The binder covers a strand edge and the neighbouring sheet face of a bacterial BrnT family toxin, a surface where hydrophobic side chains lie beside several acidic ones. All structures and binding outcomes here are computed predictions, with no experimental measurement behind them.

Target sequence: MEIEWDEIKRFANLRKHGYDLAEAGMVFETPYLIDLDLRRDYGEDRWIVLGYLKGDLIVLVYTDRGEKARIISLRKATLKERRIYEKRITYRL

Starting binder, 91 residues: MLIINKSDDPEEVLEKLIESFSKFVKRVKKKKNKKELKKAIQLFVRAGKSYLKLLRKVAKSKYGGKKRGRIYKQFRNEVEKFLEELKVLLN

Co-folded model of the target and the binder:
Amino acid sequence: MEIEWDEIKRFANLRKHGYDLAEAGMVFETPYLIDLDLRRDYGEDRWIVLGYLKGDLIVLVYTDRGEKARIISLRKATLKERRIYEKRITYRL
Amino acid sequence: MLIINKSDDPEEVLEKLIESFSKFVKRVKKKKNKKELKKAIQLFVRAGKSYLKLLRKVAKSKYGGKKRGRIYKQFRNEVEKFLEELKVLLN
Repeated sequence: MEIEWDEIKRFANLRKHGYDLAEAGMVFETPYLIDLDLRRDYGEDRWIVLGYLKGDLIVLVYTDRGEKARIISLRKATLKERRIYEKRITYRL
Repeated sequence: MLIINKSDDPEEVLEKLIESFSKFVKRVKKKKNKKELKKAIQLFVRAGKSYLKLLRKVAKSKYGGKKRGRIYKQFRNEVEKFLEELKVLLN
């Protein structure tokens, strides 16, 4: 999956959450959970992804930009989100 | 939330999507108010368009154009069948 990002948001995400948006592609390399965010009309699709980046379980938000995924944010998963991931992945395997 | 593994065959992703939409349809059918039903159908249509884009991204690296086209058509056909089921409830 090809990705892109805003450089200002990249540095803001590093400062706020400690994760680099440029590395978000790694999340798609291992099993992940994905859901469409229907809570609001953003004028474009927003996807919520739960998966791994460098041994950390994270939440990734992106939007569709043609053939690319535009990475919006990247943060550590909560304990509740980790339980959801572990239940779904373990049951699947 | 839909589970995706990079090793998943696009046909498996399609099956998971159809199952998820089937569950959504069952929930929408329980709506008692026609205003709520119409809104849920609008969300259903929006989700159908969006998840087709996800299916395209997943399938692009694994299938040739002809095989990709077949699974996209199958997804659209299944979503359209579900949509017709929901539209009957508005009458």

The binder's first strand pairs with the target's edge through backbone hydrogen bonds, Leu2 to target Ile34 and Ile4 to target Tyr32. Its second helix covers target Ile34, Leu36, Leu38 and Trp47, and offers lysines to target Asp45, Asp64 and Glu67. Each design makes a few swaps in the parent, the best binder up to that point.

## Design 1: I4L, G65K

With I4L and G65K, the design ranks higher and becomes the parent. Leu4 keeps isoleucine's backbone pairing with target Tyr32 and its packing against Tyr32 and Ile34. Position 65, in the third helix, has no lasting target contact before or after. Binder Lys57 gains packing against target Lys68, but neither swap can be credited alone.

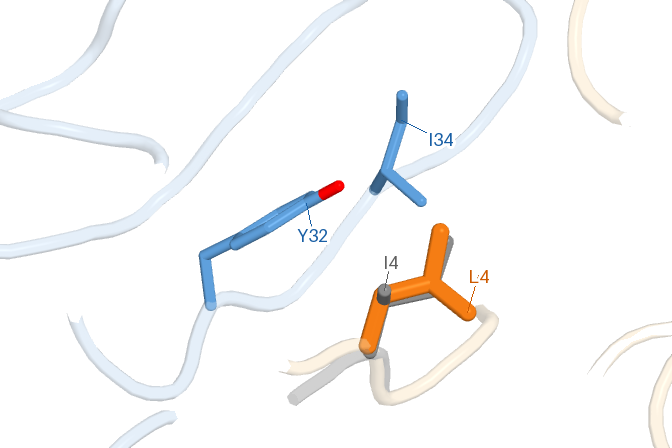
I4L beside target Tyr32 and Ile34, with the old side chain gray, the new one orange and target residues blue. Dashes in these pictures mark polar contacts in a single prediction; the text counts only contacts that most of the models share.

## Design 2: L2I, S50A

L2I and S50A raise predicted affinity, and both are carried forward. Ile2 retains the backbone bond to target Ile34, though leucine's packing there disappears. On the second helix, Ala50 trades serine's hydrogen bond to target Asp45 for packing, while still touching Leu36 and Trp47. Alanine favors helices and may suit this largely nonpolar spot. Binder Lys57 also gains a hydrogen bond to the target's Gly66 backbone.

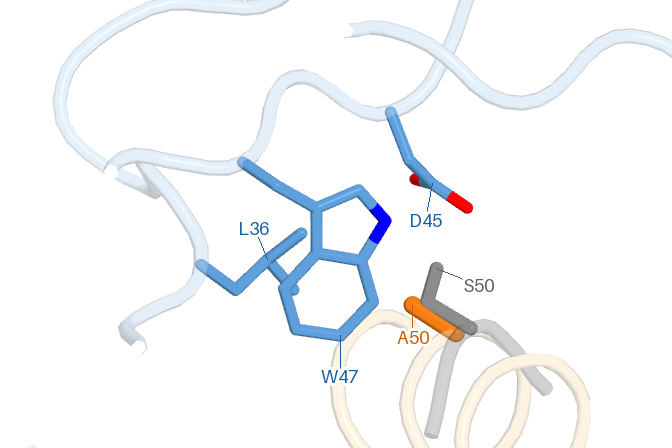
S50A with target Leu36, Asp45 and Trp47.

## Design 3: I2V, L4E, D8L

Combining I2V, L4E and D8L ranks far lower. No reliable binding pose emerges, so the new contacts are unknown. Glu4 is a plausible cause, since it puts a charge where leucine lay against target Tyr32 and Ile34. Val2 also shortens a pairing residue, while loop position 8 had no stable contact to lose.

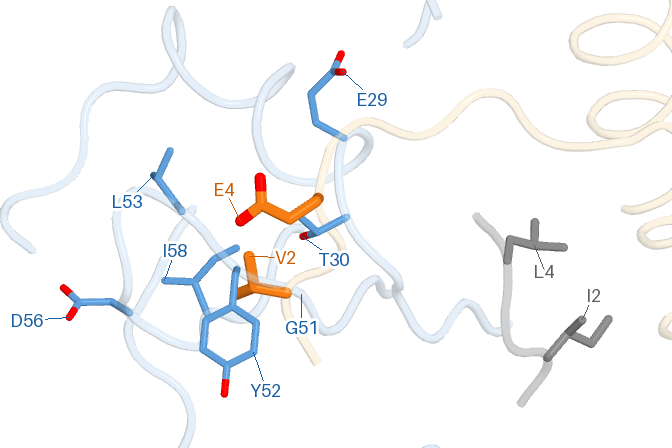
L4E and I2V laid onto the parent's pose, near target residues including Glu29, Thr30, Tyr52 and Leu53.

## Design 4: L17I, Q74K

After L17I and Q74K, predicted affinity is about unchanged, and the parent stays. Neither position, in the first and third helices respectively, engages the target. Elsewhere, small packing gains accompany the loss of binder Phe24's contact with target Leu38 and binder Tyr51's bond to the Leu36 backbone.

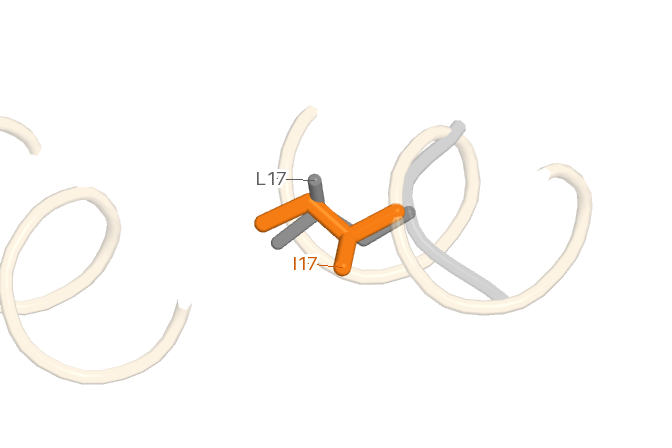
L17I, with no target residue near enough to draw.

## Design 5: M1K, N5E, L54V

Predicted affinity falls sharply with M1K, N5E and L54V. Lys1 only grazes target Asp35, whereas methionine packed against Leu33 and Asp35 and made a backbone hydrogen bond to Arg88. Glu5 leaves target Pro31 for Leu33 and Ile89, and Val54 keeps target Trp47 but loses Ile34.

The strand slips by two residues: binder positions 4 and 6 take over the pairing formerly made by 2 and 4. This altered register may be costly, though any of the swaps could cause it.

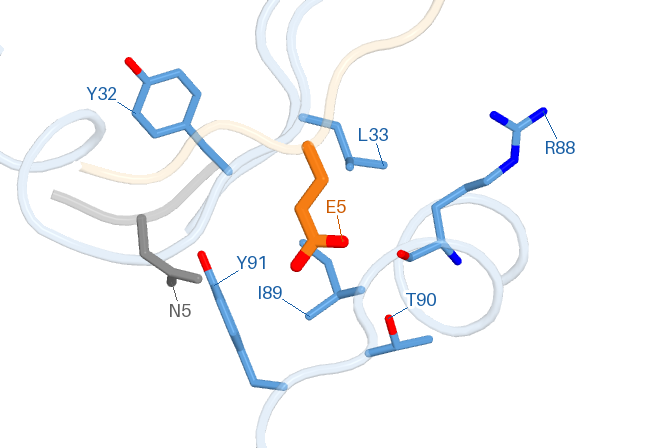
N5E with the parent laid onto the new pose, near target Tyr32, Leu33, Arg88 and Ile89.

## Design 6: N5S, F75Y

The pair N5S and F75Y ranks lower. Just beyond the strand, Ser5 touches target Pro31 as asparagine did, and third-helix position 75 remains off the interface. Binder Phe24 loses target Leu38, but that also happens without penalty in design 4, so the contacts leave this drop unexplained.

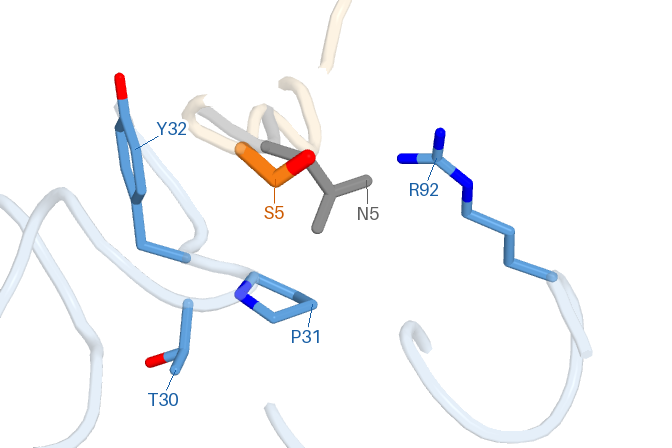
N5S near target Thr30, Pro31, Tyr32 and Arg92.

## Design 7: N5Y, Y51I

N5Y with Y51I ranks far below the parent. The model cannot place this binder with confidence. In the parent, second-helix Tyr51 packs against target Leu36 and Trp47 and hydrogen-bonds to Asp35 and the Leu36 backbone. Isoleucine offers neither its ring nor its hydroxyl, although a bulky Tyr5 beside target Pro31 could also be responsible.

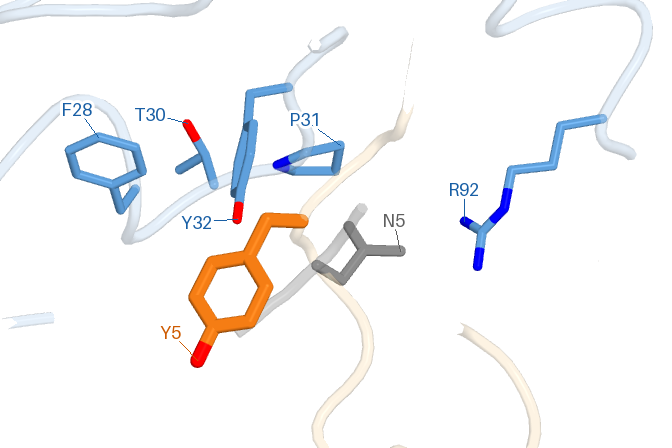
N5Y laid onto the parent's pose, near target Phe28, Pro31, Tyr32 and Arg92.

## Design 8: N5Y, R46I, L54W

Swapping in N5Y, R46I and L54W brings a large fall in predicted affinity. The pose is again too uncertain to read. Ile46 cannot reproduce arginine's side-chain hydrogen bonds to the target backbone at Asp37 and Arg40, and Trp54 may overfill leucine's place against target Ile34 and Trp47. Tyr5 is shared with design 7 but never tested alone.

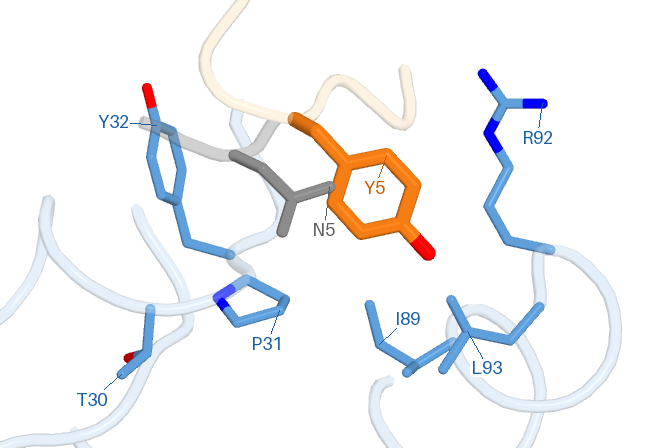
N5Y near target Pro31, Tyr32, Ile89 and Arg92.

## Design 9: L4I, L43R, Y51F

The design carrying L4I, L43R and Y51F ranks much lower. Ile4 makes the same contacts as leucine, and second-helix position 43 still only brushes target Leu38. Phe51 preserves packing against target Leu36 and Trp47 but, lacking the hydroxyl, loses the bonds to Asp35 and the Leu36 backbone. Binder Lys53 also loses its salt bridge to target Asp45. These polar losses suggest that a ring alone is insufficient at 51, though reversing I4L may contribute.

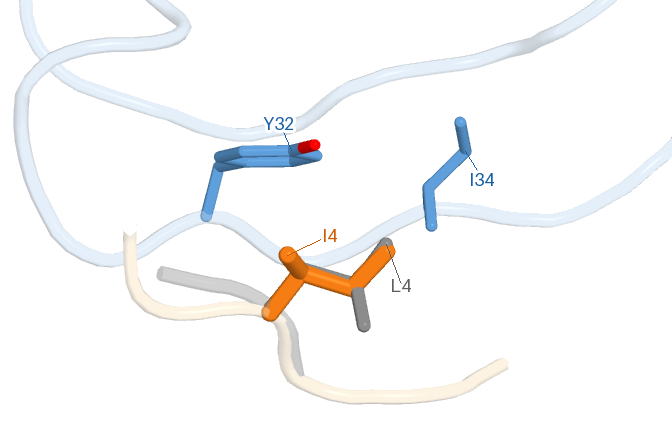
L4I beside target Tyr32 and Ile34.

## Design 10: K53Y, L54I

K53Y and L54I lower predicted affinity steeply. Tyr53 gives up the salt bridge to target Asp45 and hardly reaches Asp64. Ile54, like valine earlier, touches target Trp47 but misses Ile34, so branching near the backbone may fit poorly here. Farther along the helix, binder Lys60 loses its bridge to target Glu67.

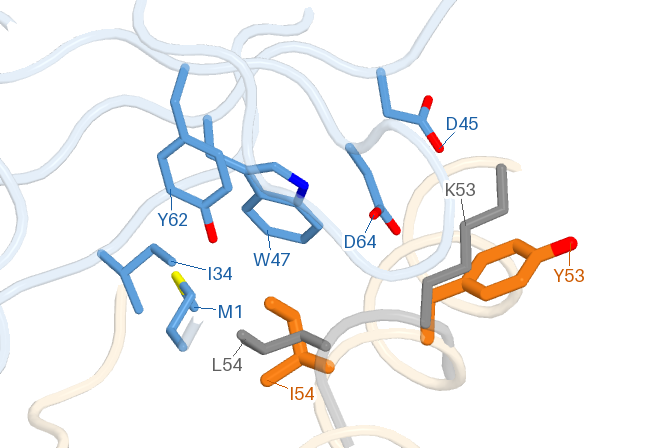
L54I and K53Y with target Ile34, Asp45, Trp47 and Asp64.

## Design 11: I3E, K53R, Y72L

With I3E, K53R and Y72L, the ranking drops. On the strand, Glu3 keeps target Leu33 and Ile89 and adds hydrogen bonds to Thr90, but loses isoleucine's packing against Arg88 and Arg92. Arg53 bridges both target Asp45 and Asp64, while position 72 stays off the interface. Binder Lys57 loses its hold on target Met1 and Gly66. The added polar contacts may not repay the cost of placing a charge among hydrophobic neighbours.

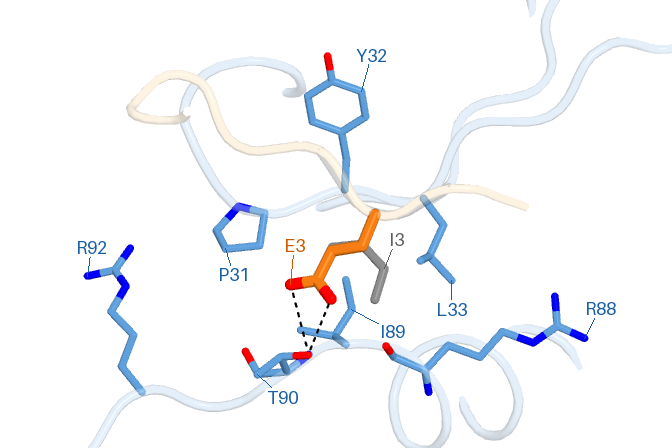
I3E among target Leu33, Arg88, Ile89, Thr90 and Arg92.

## Design 12: I2V, F24T, K53F

Predicted affinity falls with I2V, F24T and K53F. Val2 still pairs with target Ile34, but Thr24, on the first helix, no longer reaches target Leu38. Phe53 forfeits the bridge to target Asp45 and makes only glancing contact with Asp64; an uncharged ring seems a poor partner for these acids. Binder Arg46 also loses its bond to the target's Arg40 backbone.

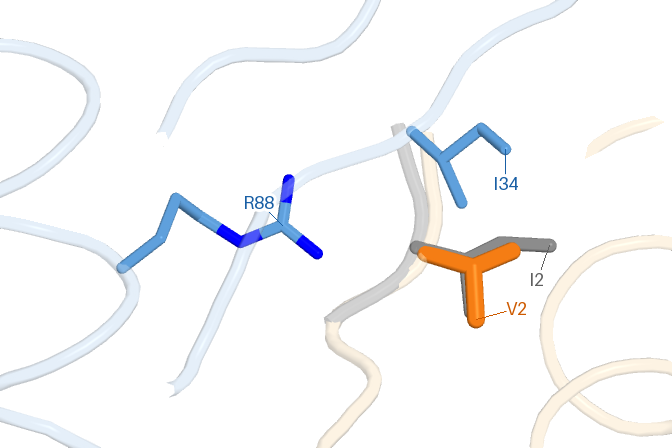
I2V near target Ile34 and Arg88.

## Design 13: M1I, K53E, K57R

Together, M1I, K53E and K57R rank far lower. Ile1 packs against target Leu33, Asp35 and Arg88 but lacks the backbone bond to Arg88. Glu53 loses contact, plausibly repelled by target Asp45 and Asp64. Arg57 keeps target Met1 and the Asp64 salt bridge, yet drops lysine's contacts with Gly66 and Lys68.

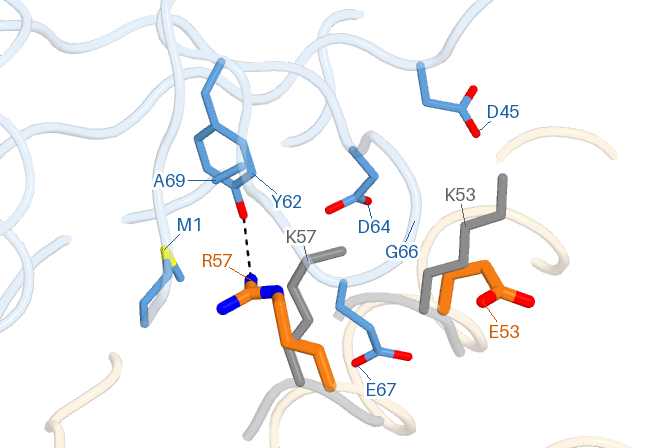
K57R and K53E near target Met1, Asp45, Asp64 and Gly66.

## Design 14: D9T, L43N, S61E

D9T, L43N and S61E rank higher, making this design the parent. Loop position 9 stays clear of the target. On the second helix, Asn43 packs against target Leu38, which leucine only brushed, and Glu61 hydrogen-bonds to the target's Met1 backbone, where serine had no lasting contact. Binder Lys53 adds packing against target Asp64. The helix may be better seated at both ends, but the swaps' shares cannot be separated.

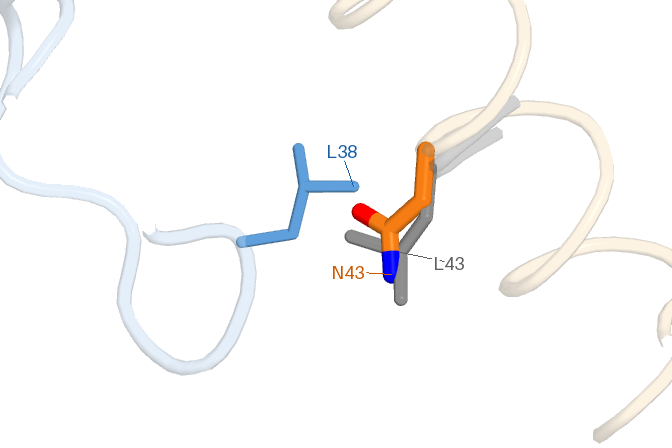
L43N beside target Leu38.

## Design 15: M1Y, E61W

M1Y and E61W produce a large drop in predicted affinity. Tyr1 lies against target Leu33, Ile34 and Asp35 without the backbone bond to Arg88. Trp61 replaces the hydrogen bond to target Met1 with packing. Binder residues 53, 54 and 57 all lose some packing, suggesting that the added bulk disturbs the helix's fit.

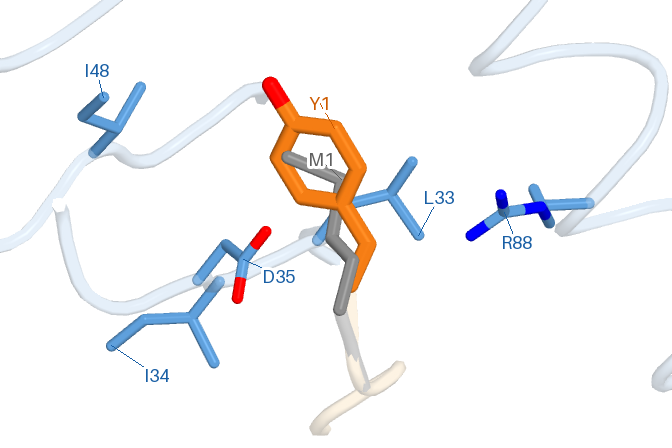
M1Y near target Leu33, Ile34, Asp35 and Arg88.

## Design 16: R46F, A50L

The ranking falls a long way with R46F and A50L. Phe46 touches target Leu38 and Asp45 but cannot bond to the Arg40 backbone. Leu50 meets the same target residues as alanine, yet binder Tyr51 loses its hydrogen bonds and Asn43 loses target Leu38. The larger side chain at 50 may wedge the helix away from the sheet.

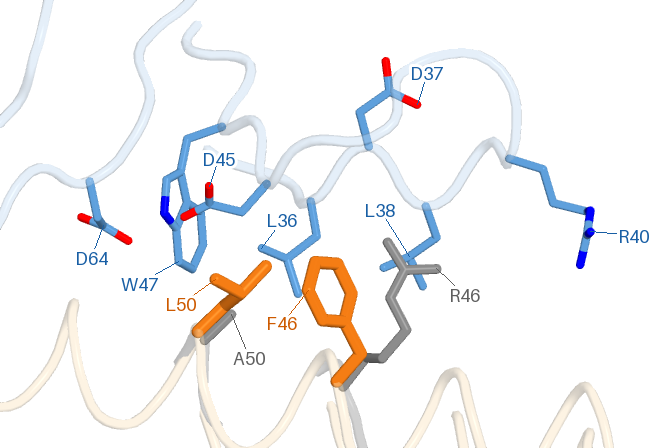
R46F and A50L near target Leu36, Leu38, Arg40, Asp45 and Trp47.

## Design 17: R27K, L52G

R27K and L52G leave the ranking about level, so neither is kept. These positions, in the first and second helices, have no persistent target contacts before or after. Binder residues 53, 54 and 57 lose the same packing as in design 15, so those losses alone probably do not explain that design's fall.

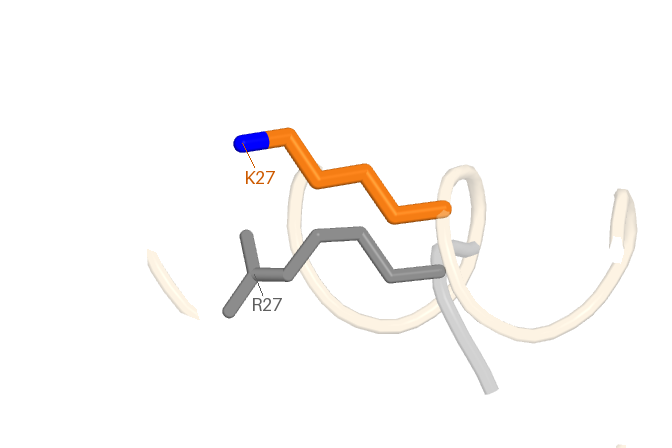
R27K, with no target residue within drawing range.

## Design 18: A47K, K57R

With A47K and K57R, predicted affinity declines. Second-helix Ala47 only skimmed target Leu36 and Leu38; lysine packs against Leu36 and forms a salt bridge with Asp35. It may crowd binder Tyr51, which loses both its packing and its hydrogen bond with target Leu36. Arg57 retains target Met1 and Asp64, loses Lys68, and moves its hydrogen bond from the Gly66 backbone to that of Glu67.

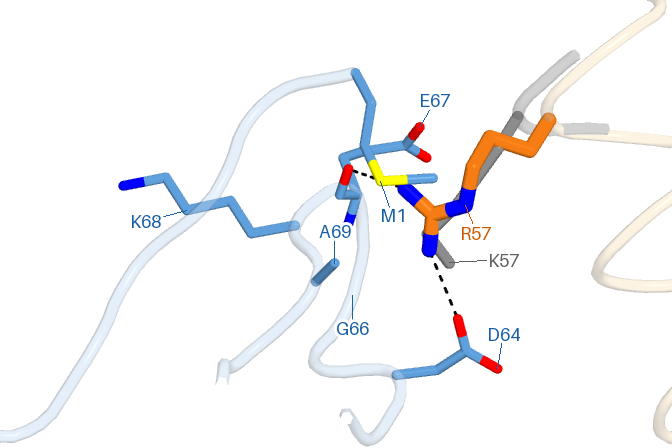
K57R near target Met1, Asp64, Gly66, Glu67 and Lys68.

## Design 19: A47G, E61G

A47G and E61G rank about the same as the parent, which stays. Gly47 remains in faint contact with target Leu36. Gly61 loses the bond to target Met1, while binder Lys60 gains a salt bridge to target Glu2. The Glu61 bond therefore looks dispensable, or at least replaceable.

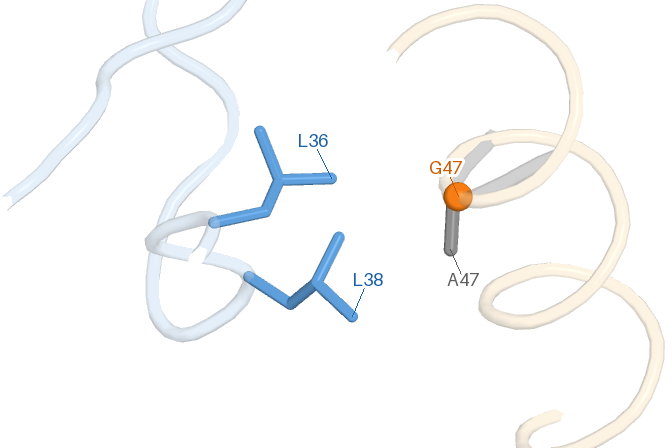
A47G beside target Leu36 and Leu38.

## The resulting binder

Design 14 is the best overall, ranking far above the start with a confidently predicted interface. It carries L2I, I4L, D9T, L43N, S50A, S61E and G65K.

Final sequence: MIILNKSDTPEEVLEKLIESFSKFVKRVKKKKNKKELKKAIQNFVRAGKAYLKLLRKVAKEKYGKKKRGRIYKQFRNEVEKFLEELKVLLN

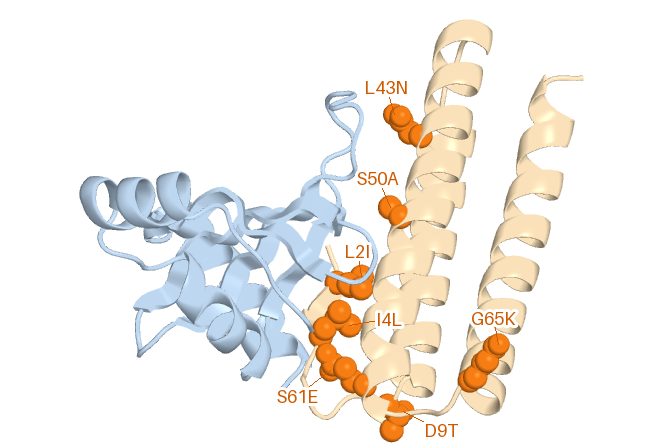
The final complex, with the target pale blue, the binder pale orange and side chains that differ from the start as orange spheres.

## What the target wants

The predictions favor a hydrophobic binder strand paired in register with target Tyr32 and Ile34, with Ile2, Ile3 and Leu4 flanked by Met1 and Asn5. On the second helix, they favor small Ala50 against target Leu36 and Trp47, Tyr51 with both ring and hydroxyl, and Leu54 over target Ile34 and Trp47. Around this core, binder Arg46 bonds to the target's loop backbone, and Lys53, Lys57 and Lys60 meet target Asp45, Asp64 and Glu67.

The predictions disfavor charges at binder positions 1, 3 and 4, bulk at 47, 50 and 61, and valine, isoleucine or tryptophan at 54. Aromatic or acidic residues at 53 also fare poorly, and designs with arginine at 53 or 57 rank lower despite keeping their salt bridges. Every design changes several residues at once, so these preferences are inferences about individual positions.